# Notebook: a nanobody on dihydroneopterin aldolase

The target is dihydroneopterin aldolase from Alphaproteobacteria, an enzyme of folate biosynthesis. The binder is a nanobody, a single antibody domain that reaches its target mainly through three loops, CDR1, CDR2 and CDR3. Every structure and every binding outcome in these notes was computed from predicted complexes; nothing was measured at the bench.

Target sequence: MRLDNVIENALASASGEDVFIYRLEGVKLDVEIGIHDYERGVKQRVLIDVITLVSKQWCGSDDIGTVVDYDYILHGIKALETRQFDLQETLCGTVLDIALEPAVVSAAQVTTRKVDAYADAAAVGLTRFRRKV

Starting design: QVQLQESGGGLVQPGGSLRLSCAASGLISGFYFMSWYRQAPGKERELVATTSNGGEYIQYADSVKGRFTISRDNAKNTVSLQMNSLKPEDTAVYYCNLFLVGRSGVADYWGQGTQVTVSS

The predicted pose of the binder on its target:
């Protein structure tokens, strides 16, 4: 899937300062997802990519408090394993909520991919993008 | 440390309605779920409904879908459960839960519970 314009479009509104794009790619989540009876009580593998846009951020200090906490994002995604989702849209949106929670993150893009949904397809995926207002 | 205060339980006839409320106080920073669980005598505690503070996630137990509605007031850190078409099998102690995803780990917070009794 090619959505390389989404982050570029978000960057077009930047004020000319340095912007940082952080990528957390291929997060493996085993989660109960789907509406069919055969999907209830069975975890399915979902791969998750998160891209965050951070502006007016890092002060040049080597200090964890001055940068994006992608440990928090990963930790939040993994915490979803105990939940049940009907729709990939809701899972994707929940990950967006997590990614956008830190104050320094101004926009995020999340891709979810169900990798075991079809024998004849590598994945069924969804990409969502959101900018804070 | 987060504190939860439930209210709204009581006795109601079958087919009636109740609205439960749970207010969270204390410093709450991060992503979290707020949920209602219930426990009937002799049974295990079960999830009834849950929502996230971002609003994207809402889930209901199958036994309450279409009858119960969970809602949030983010300004007050309050979650409510509107319970309609109540049945005797809904009789239970209802507990509010806040599951916080924090920087250094996860934490569960529980209220003390409020009794809901559906009886004629």

Residues are numbered sequentially along each chain as shown.

In its predicted pose, the starting nanobody lay across two target helices and the loops beside them. In CDR1, F31 sat against target T94, D97 and I98, while F33 rested on L80 and R83. In CDR2, Y57 lay over R83 and F85, and its side chain hydrogen-bonded to the backbone of Q84. E56 made salt bridges with R128 and R130 but also lay close to D97, which has the same charge. CDR3 ran along the other helix: F99 touched A79, V101 touched Y72, V106 touched H75, and R103 formed a salt bridge with D69. This design was the first current lead.

## The CDR3 tip and the helix around H75

The first variant combined S29N, F99M and V101I. In the starting design, S29 (CDR1) only grazed target E101, F99 sat on A79, and V101 sat on Y72. The S29N/F99M/V101I variant's predicted affinity for the target increased, and all three substitutions were carried into the current lead. I101 now packed against H75 and G76, M99 made only light contact with A79 and R83, and N29 had no steady contact. T50 in CDR2 also gained a hydrogen bond to R83. The larger aliphatic side chain at 101 may have filled space beside the helix better, but the three changes were not separated.

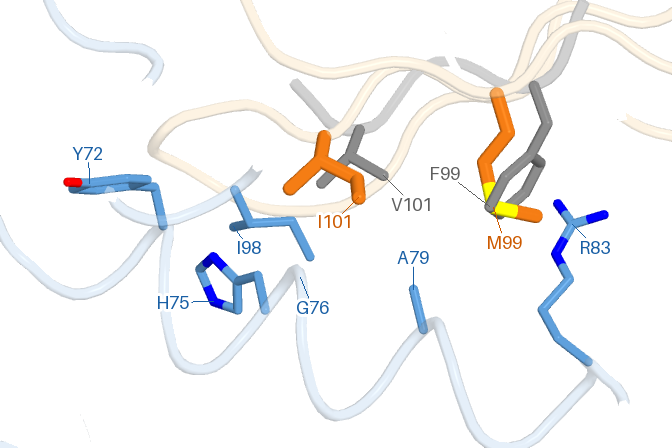
Close-up of V101I and F99M, with the old side chains in gray, the new ones in orange and target residues including Y72, H75, G76 and A79 in blue. Here and below, any dashes link polar atoms that lie close in one sampled model; only those that persist from model to model count as bonds in the text.

## Y57 and the R83 to F85 loop

The next variant carried F31S, Y57R, M99F and G102D. In the current lead, F31 lay against T94, D97, I98 and E101, and Y57 covered R83 and F85 while bonding to the Q84 backbone. M99 and G102 made light contacts, the latter with Y72 and H75. Binding to the target under these four substitutions was predicted to be severely impaired, so the lead stood. The model gave no dependable placement for any of the four new residues. One plausible factor is that Y57R set a positive charge where the tyrosine had covered R83, but the blame cannot be divided among the four.

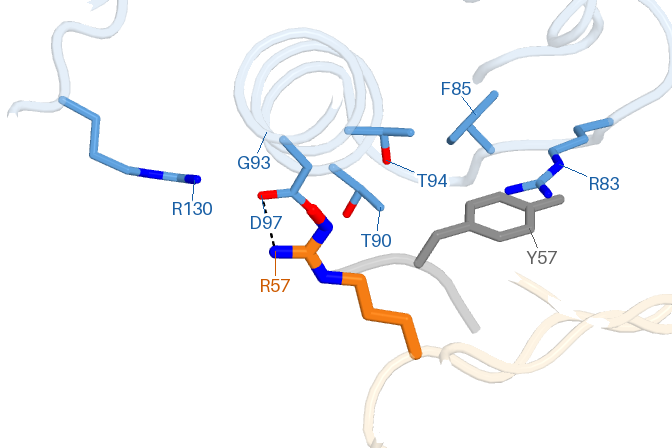
Close-up of Y57R, with target residues including R83, F85, D97 and R130 drawn.

Y57A was then paired with I101V, which returned position 101 to its starting residue. Y57 still had its contacts with R83, F85 and Q84, and I101 still packed on H75 and G76. Re: Y57A/I101V on this binder, the model expected it to bind the target more loosely, and the lead was kept. V101 held the same two neighbors as isoleucine, whereas A57 merely brushed T90 and T94. The contacts therefore point toward the lost tyrosine, since alanine has neither a ring nor a hydroxyl, though the pair was never split.

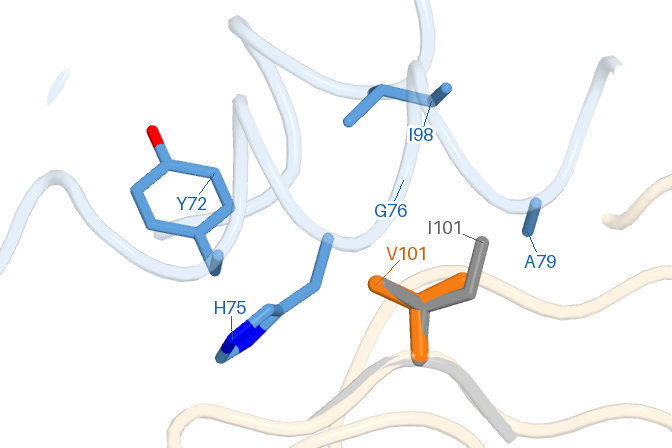
Close-up of I101V, with target residues including Y72, H75, G76 and A79 drawn.

## F33 beside L80 and R83

Attention moved to a variant with F33H, T50F and S104A. F33 packed on L80 and R83, T50 hydrogen-bonded to R83, and S104 in CDR3 lightly touched H75. Predicted target affinity versus the current lead was far lower, and none of the three was kept. No trustworthy position emerged for the new side chains. Histidine is more polar than phenylalanine, and phenylalanine at 50 cannot make a side-chain hydrogen bond, so either change could have contributed.

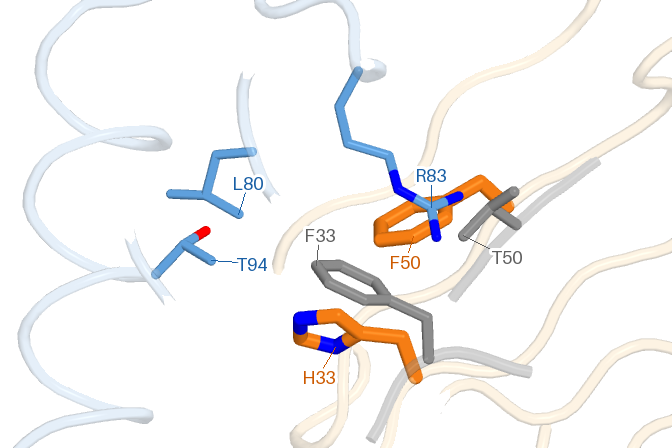
Close-up of F33H and T50F, laid onto the earlier design's pose, with target residues L80, R83 and T94 drawn.

F33Y came next, together with G105P. F33 had its usual packing on L80 and R83, and the backbone of G105 in CDR3 hydrogen-bonded to H75. The F33Y/G105P variant's predicted affinity for the target decreased sharply, leaving the lead unchanged. Neither new residue was placed with confidence. Proline stiffens a chain, which may have disturbed the loop around 105, but this pairing alone cannot say whether that or the added hydroxyl at 33 mattered more.

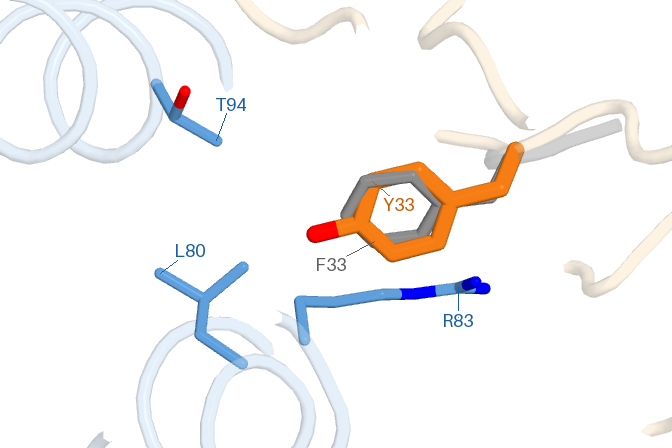
Close-up of F33Y, with target residues L80, R83 and T94 drawn.

Another variant joined F33P to G102T. The old F33 packed on L80 and R83, and G102 lightly touched Y72 and H75. Binding to the target under F33P/G102T was predicted to be greatly impaired, and the lead carried on as before. Again the new residues had no reliable placement. Proline lacks the aromatic ring that had covered L80 and R83, a likely part of the loss, with G102T an unresolved partner.

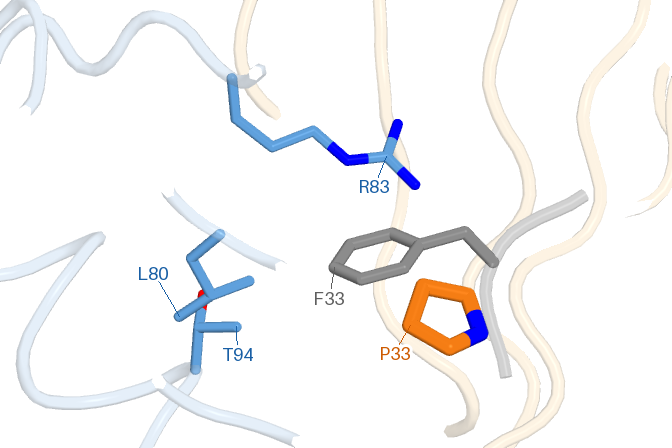
Close-up of F33P, with target residues L80, R83 and T94 drawn.

## The CDR2 glycines near D97

G54D was tested with Y57L. G54 sat at the edge of CDR2, just within reach of target D97, while Y57 kept its packing on R83 and F85 and its bond to Q84. Re: G54D/Y57L on this binder, the prediction was much looser binding to the target, and both substitutions were dropped. Neither residue settled into a dependable position. Aspartate would bring a negative charge toward D97, and leucine lacks tyrosine's hydroxyl; either could have hurt.

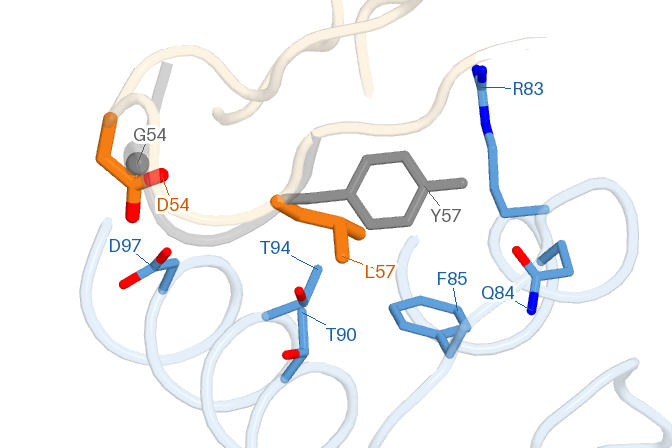
Close-up of Y57L and G54D, laid onto the earlier design's pose, with target residues including R83, Q84, F85 and D97 drawn.

F33Y returned, this time with G55T. F33 packed on L80 and R83, and G55 made slight contact with D97. Predicted target affinity versus the current lead was lower, so the lead was retained. Yet Y33 kept the packing on L80 and R83, and T55 gained hydrogen bonds to D97 through both its backbone and its side chain. The listed contacts do not explain the drop.

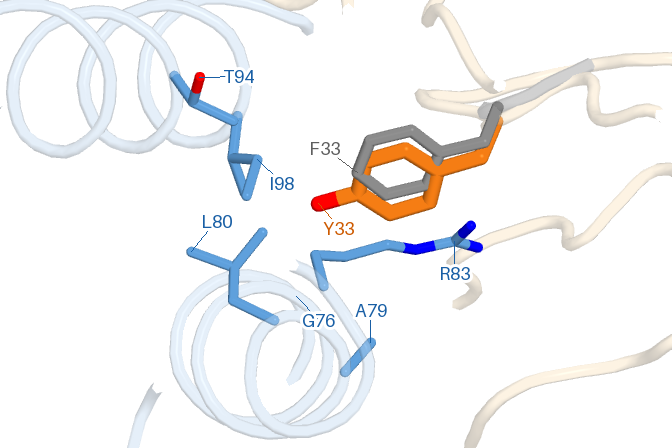
Close-up of F33Y, with target residues including L80, R83, T94 and I98 drawn.

The next variant held G55K, R103F and S104L. G55 had its slight contact with D97. R103 packed on D69, formed a salt bridge with it, and hydrogen-bonded to H75 through its backbone, while S104 lightly touched H75. The G55K/R103F/S104L variant's predicted affinity for the target was maintained, and with no gain the lead stayed as it was. F103 lost the salt bridge but kept the packing on D69 and the backbone bond to H75. L104 still lightly touched H75, and the backbone of K55 bonded to D97. The aromatic ring may have made up for the missing charge at 103, perhaps with help from the new CDR2 contacts.

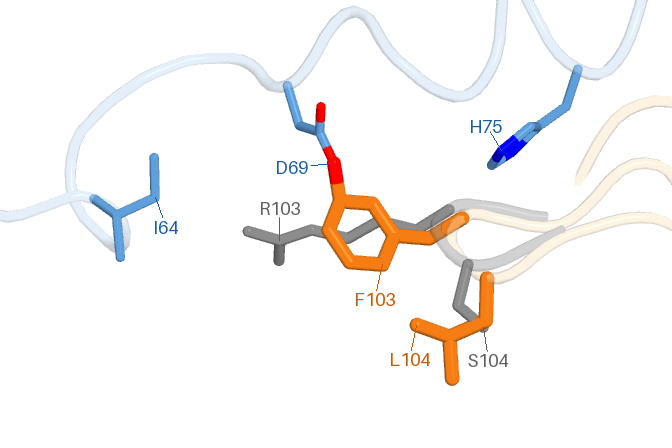
Close-up of R103F and S104L, with target residues I64, D69 and H75 drawn.

## The CDR3 edge at H75 and A79

Y32N was combined with V106T. Y32 in CDR1 had no steady target contact, and V106 lightly touched H75 and A79. Binding to the target under Y32N/V106T was predicted to be improved, and both substitutions joined the current lead. Nothing at either position changed in kind: N32 remained without a steady contact, and T106 still grazed H75 and A79. The contacts offer no reason for the gain.

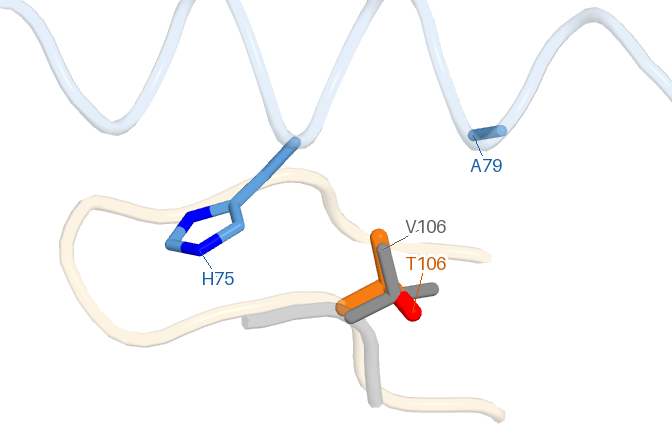
Close-up of V106T, with target residues H75 and A79 drawn.

## F31 and the helix from T94 to E101

A four-part variant followed: G30R, F31L, Y57F and G102I. G30 grazed E101, and F31 packed on T94, D97, I98 and E101. Y57 held R83, F85 and the Q84 backbone, and G102 lightly touched Y72 and H75. Re: G30R/F31L/Y57F/G102I on this binder, the model expected far looser binding to the target, and the lead did not change. None of the new residues was confidently placed. Y57F keeps the ring but removes the hydroxyl behind the Q84 bond, one possible cause among four.

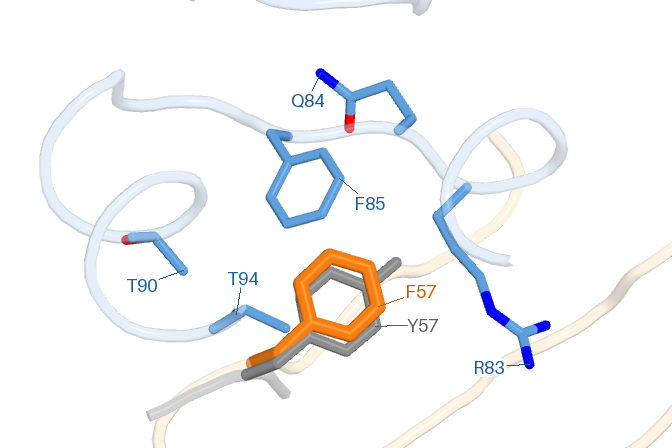
Close-up of Y57F, with target residues including R83, Q84, F85 and T94 drawn.

F31W was tried with N53S and G54L. F31 had its four helix neighbors, N53 grazed E101, and G54 grazed D97. Predicted target affinity versus the current lead was similar, so the lead was left alone. W31 packed on the same four residues, while S53 and L54 had no steady contact. Elsewhere, the T50 bond to R83 and the E56 salt bridge with R128 disappeared, and Q59 gained contacts with R83 and Q84. A large aromatic residue evidently fits at 31 in the model, and the mixed changes elsewhere may have balanced out.

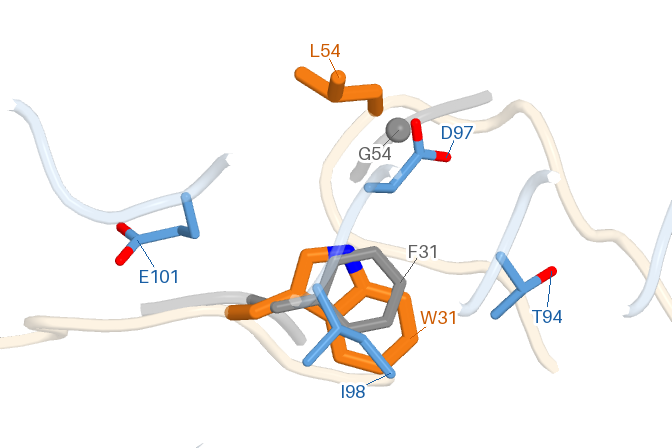
Close-up of F31W and G54L, with target residues T94, D97, I98 and E101 drawn.

## CDR3 from D69 to H75

The following variant brought N29F, E56G, R103Y and A107E. N29 and A107 had no steady target contact. E56 packed on G93 and formed salt bridges with R128 and R130, and R103 formed one with D69. The N29F/E56G/R103Y/A107E variant's predicted affinity for the target increased, and all four substitutions entered the current lead. Y103 packed on both D69 and Y72, with its backbone bonded to H75. G56 only brushed T90 and D97, and F29 and E107 remained without steady contacts. Aromatic packing at 103 may have outweighed the lost salt bridges, though the other three changes came with it.

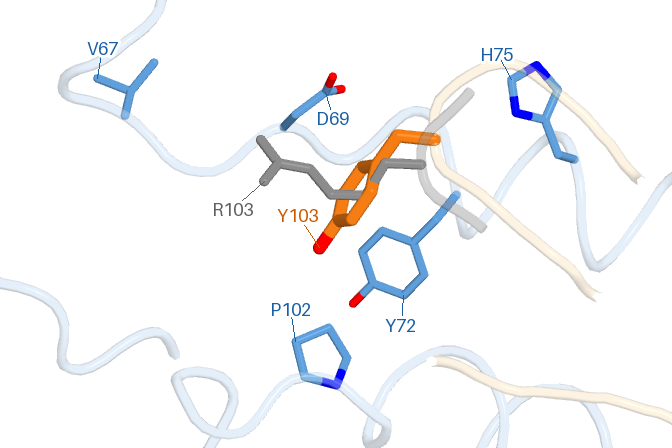
Close-up of R103Y, with target residues including D69, Y72, H75 and P102 drawn.

I58T, S104D and G105S came together next. I58 had no steady target contact, S104 lightly touched H75, and the G105 backbone bonded to H75. Binding to the target under these substitutions was predicted to be badly impaired, and the lead held. S105 kept the backbone bond and D104 its light touch, but I101 no longer packed on H75, and the backbone bonds from G102 and Y103 to H75 were gone. The added charge at 104 or bulk at 105 may have unsettled the loop.

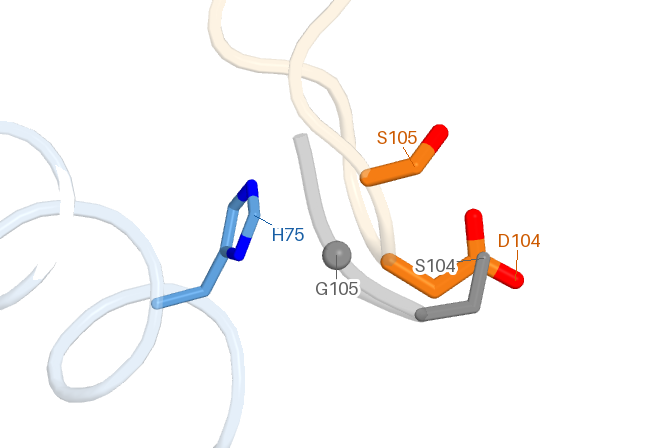
Close-up of G105S and S104D, with target residue H75 drawn.

## CDR2 beside Q84

Y57G, Q59P and S104L formed another variant. Y57 packed on R83 and F85 and bonded to the Q84 backbone, Q59 lightly touched Q84, and S104 did the same to H75. Predicted target affinity versus the current lead was far lower, and the lead was not altered. The new residues had no dependable placement. Glycine removes the whole tyrosine side chain, a likely contributor. S104L had appeared earlier in a variant that held its predicted affinity, so it is a weaker suspect.

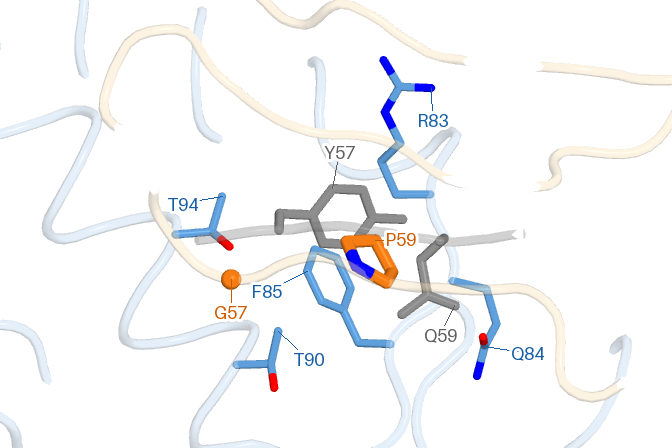
Close-up of Y57G and Q59P, with target residues including R83, Q84, F85 and T90 drawn.

## The overall best

The best design was therefore the one that took in N29F, E56G, R103Y and A107E on top of the earlier gains. It was predicted to bind far better than the starting design, with moderate confidence in its interface.

Final design: QVQLQESGGGLVQPGGSLRLSCAASGLIFGFNFMSWYRQAPGKERELVATTSNGGGYIQYADSVKGRFTISRDNAKNTVSLQMNSLKPEDTAVYYCNLMLIGYSGTEDYWGQGTQVTVSS

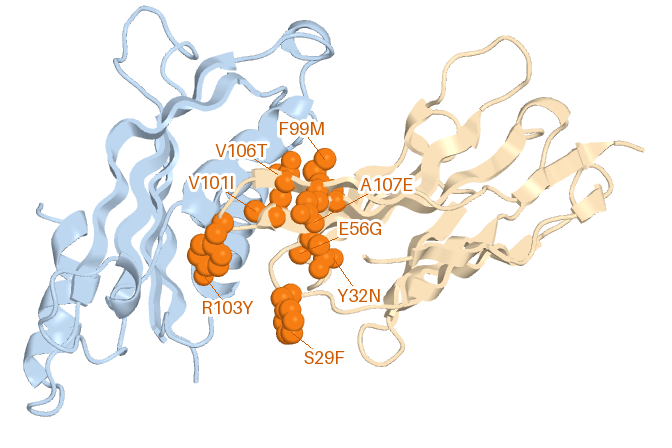
The whole final complex, with the target in pale blue, the binder in pale orange, and the side chains that differ from the start as orange spheres.

## What this target wants from a binder

The predictions favor an aromatic clasp over the two helices. Position 57 most consistently favored tyrosine, whose ring covers R83 and F85 and whose side chain bonds to the Q84 backbone. Arginine, alanine, leucine, phenylalanine and glycine all appeared in weaker variants, though always with other changes.

Position 33 favors phenylalanine against L80 and R83. Tyrosine could keep that packing, but both variants carrying it ranked lower. At 31, a large aromatic residue suits the T94 to E101 helix: tryptophan held its place, while serine and leucine appeared only in much weaker combinations.

In CDR3, isoleucine at 101 suits H75 and G76, and valine can make the same contacts. Position 103 favors an aromatic residue near D69, with tyrosine in the best design; the arginine salt bridge seems dispensable. The glycines at 102 and 105 are best left alone, since every variant that replaced either was predicted to be far weaker, although never on its own.

What to avoid, with less certainty, is proline in these contact loops, positive charge at 57 beside R83, and added negative charge near D97. The E56 salt bridges were not essential to a good prediction. The gains that came with N32 and T106 remain unexplained by contacts, a reminder that contacts alone do not account for every predicted improvement.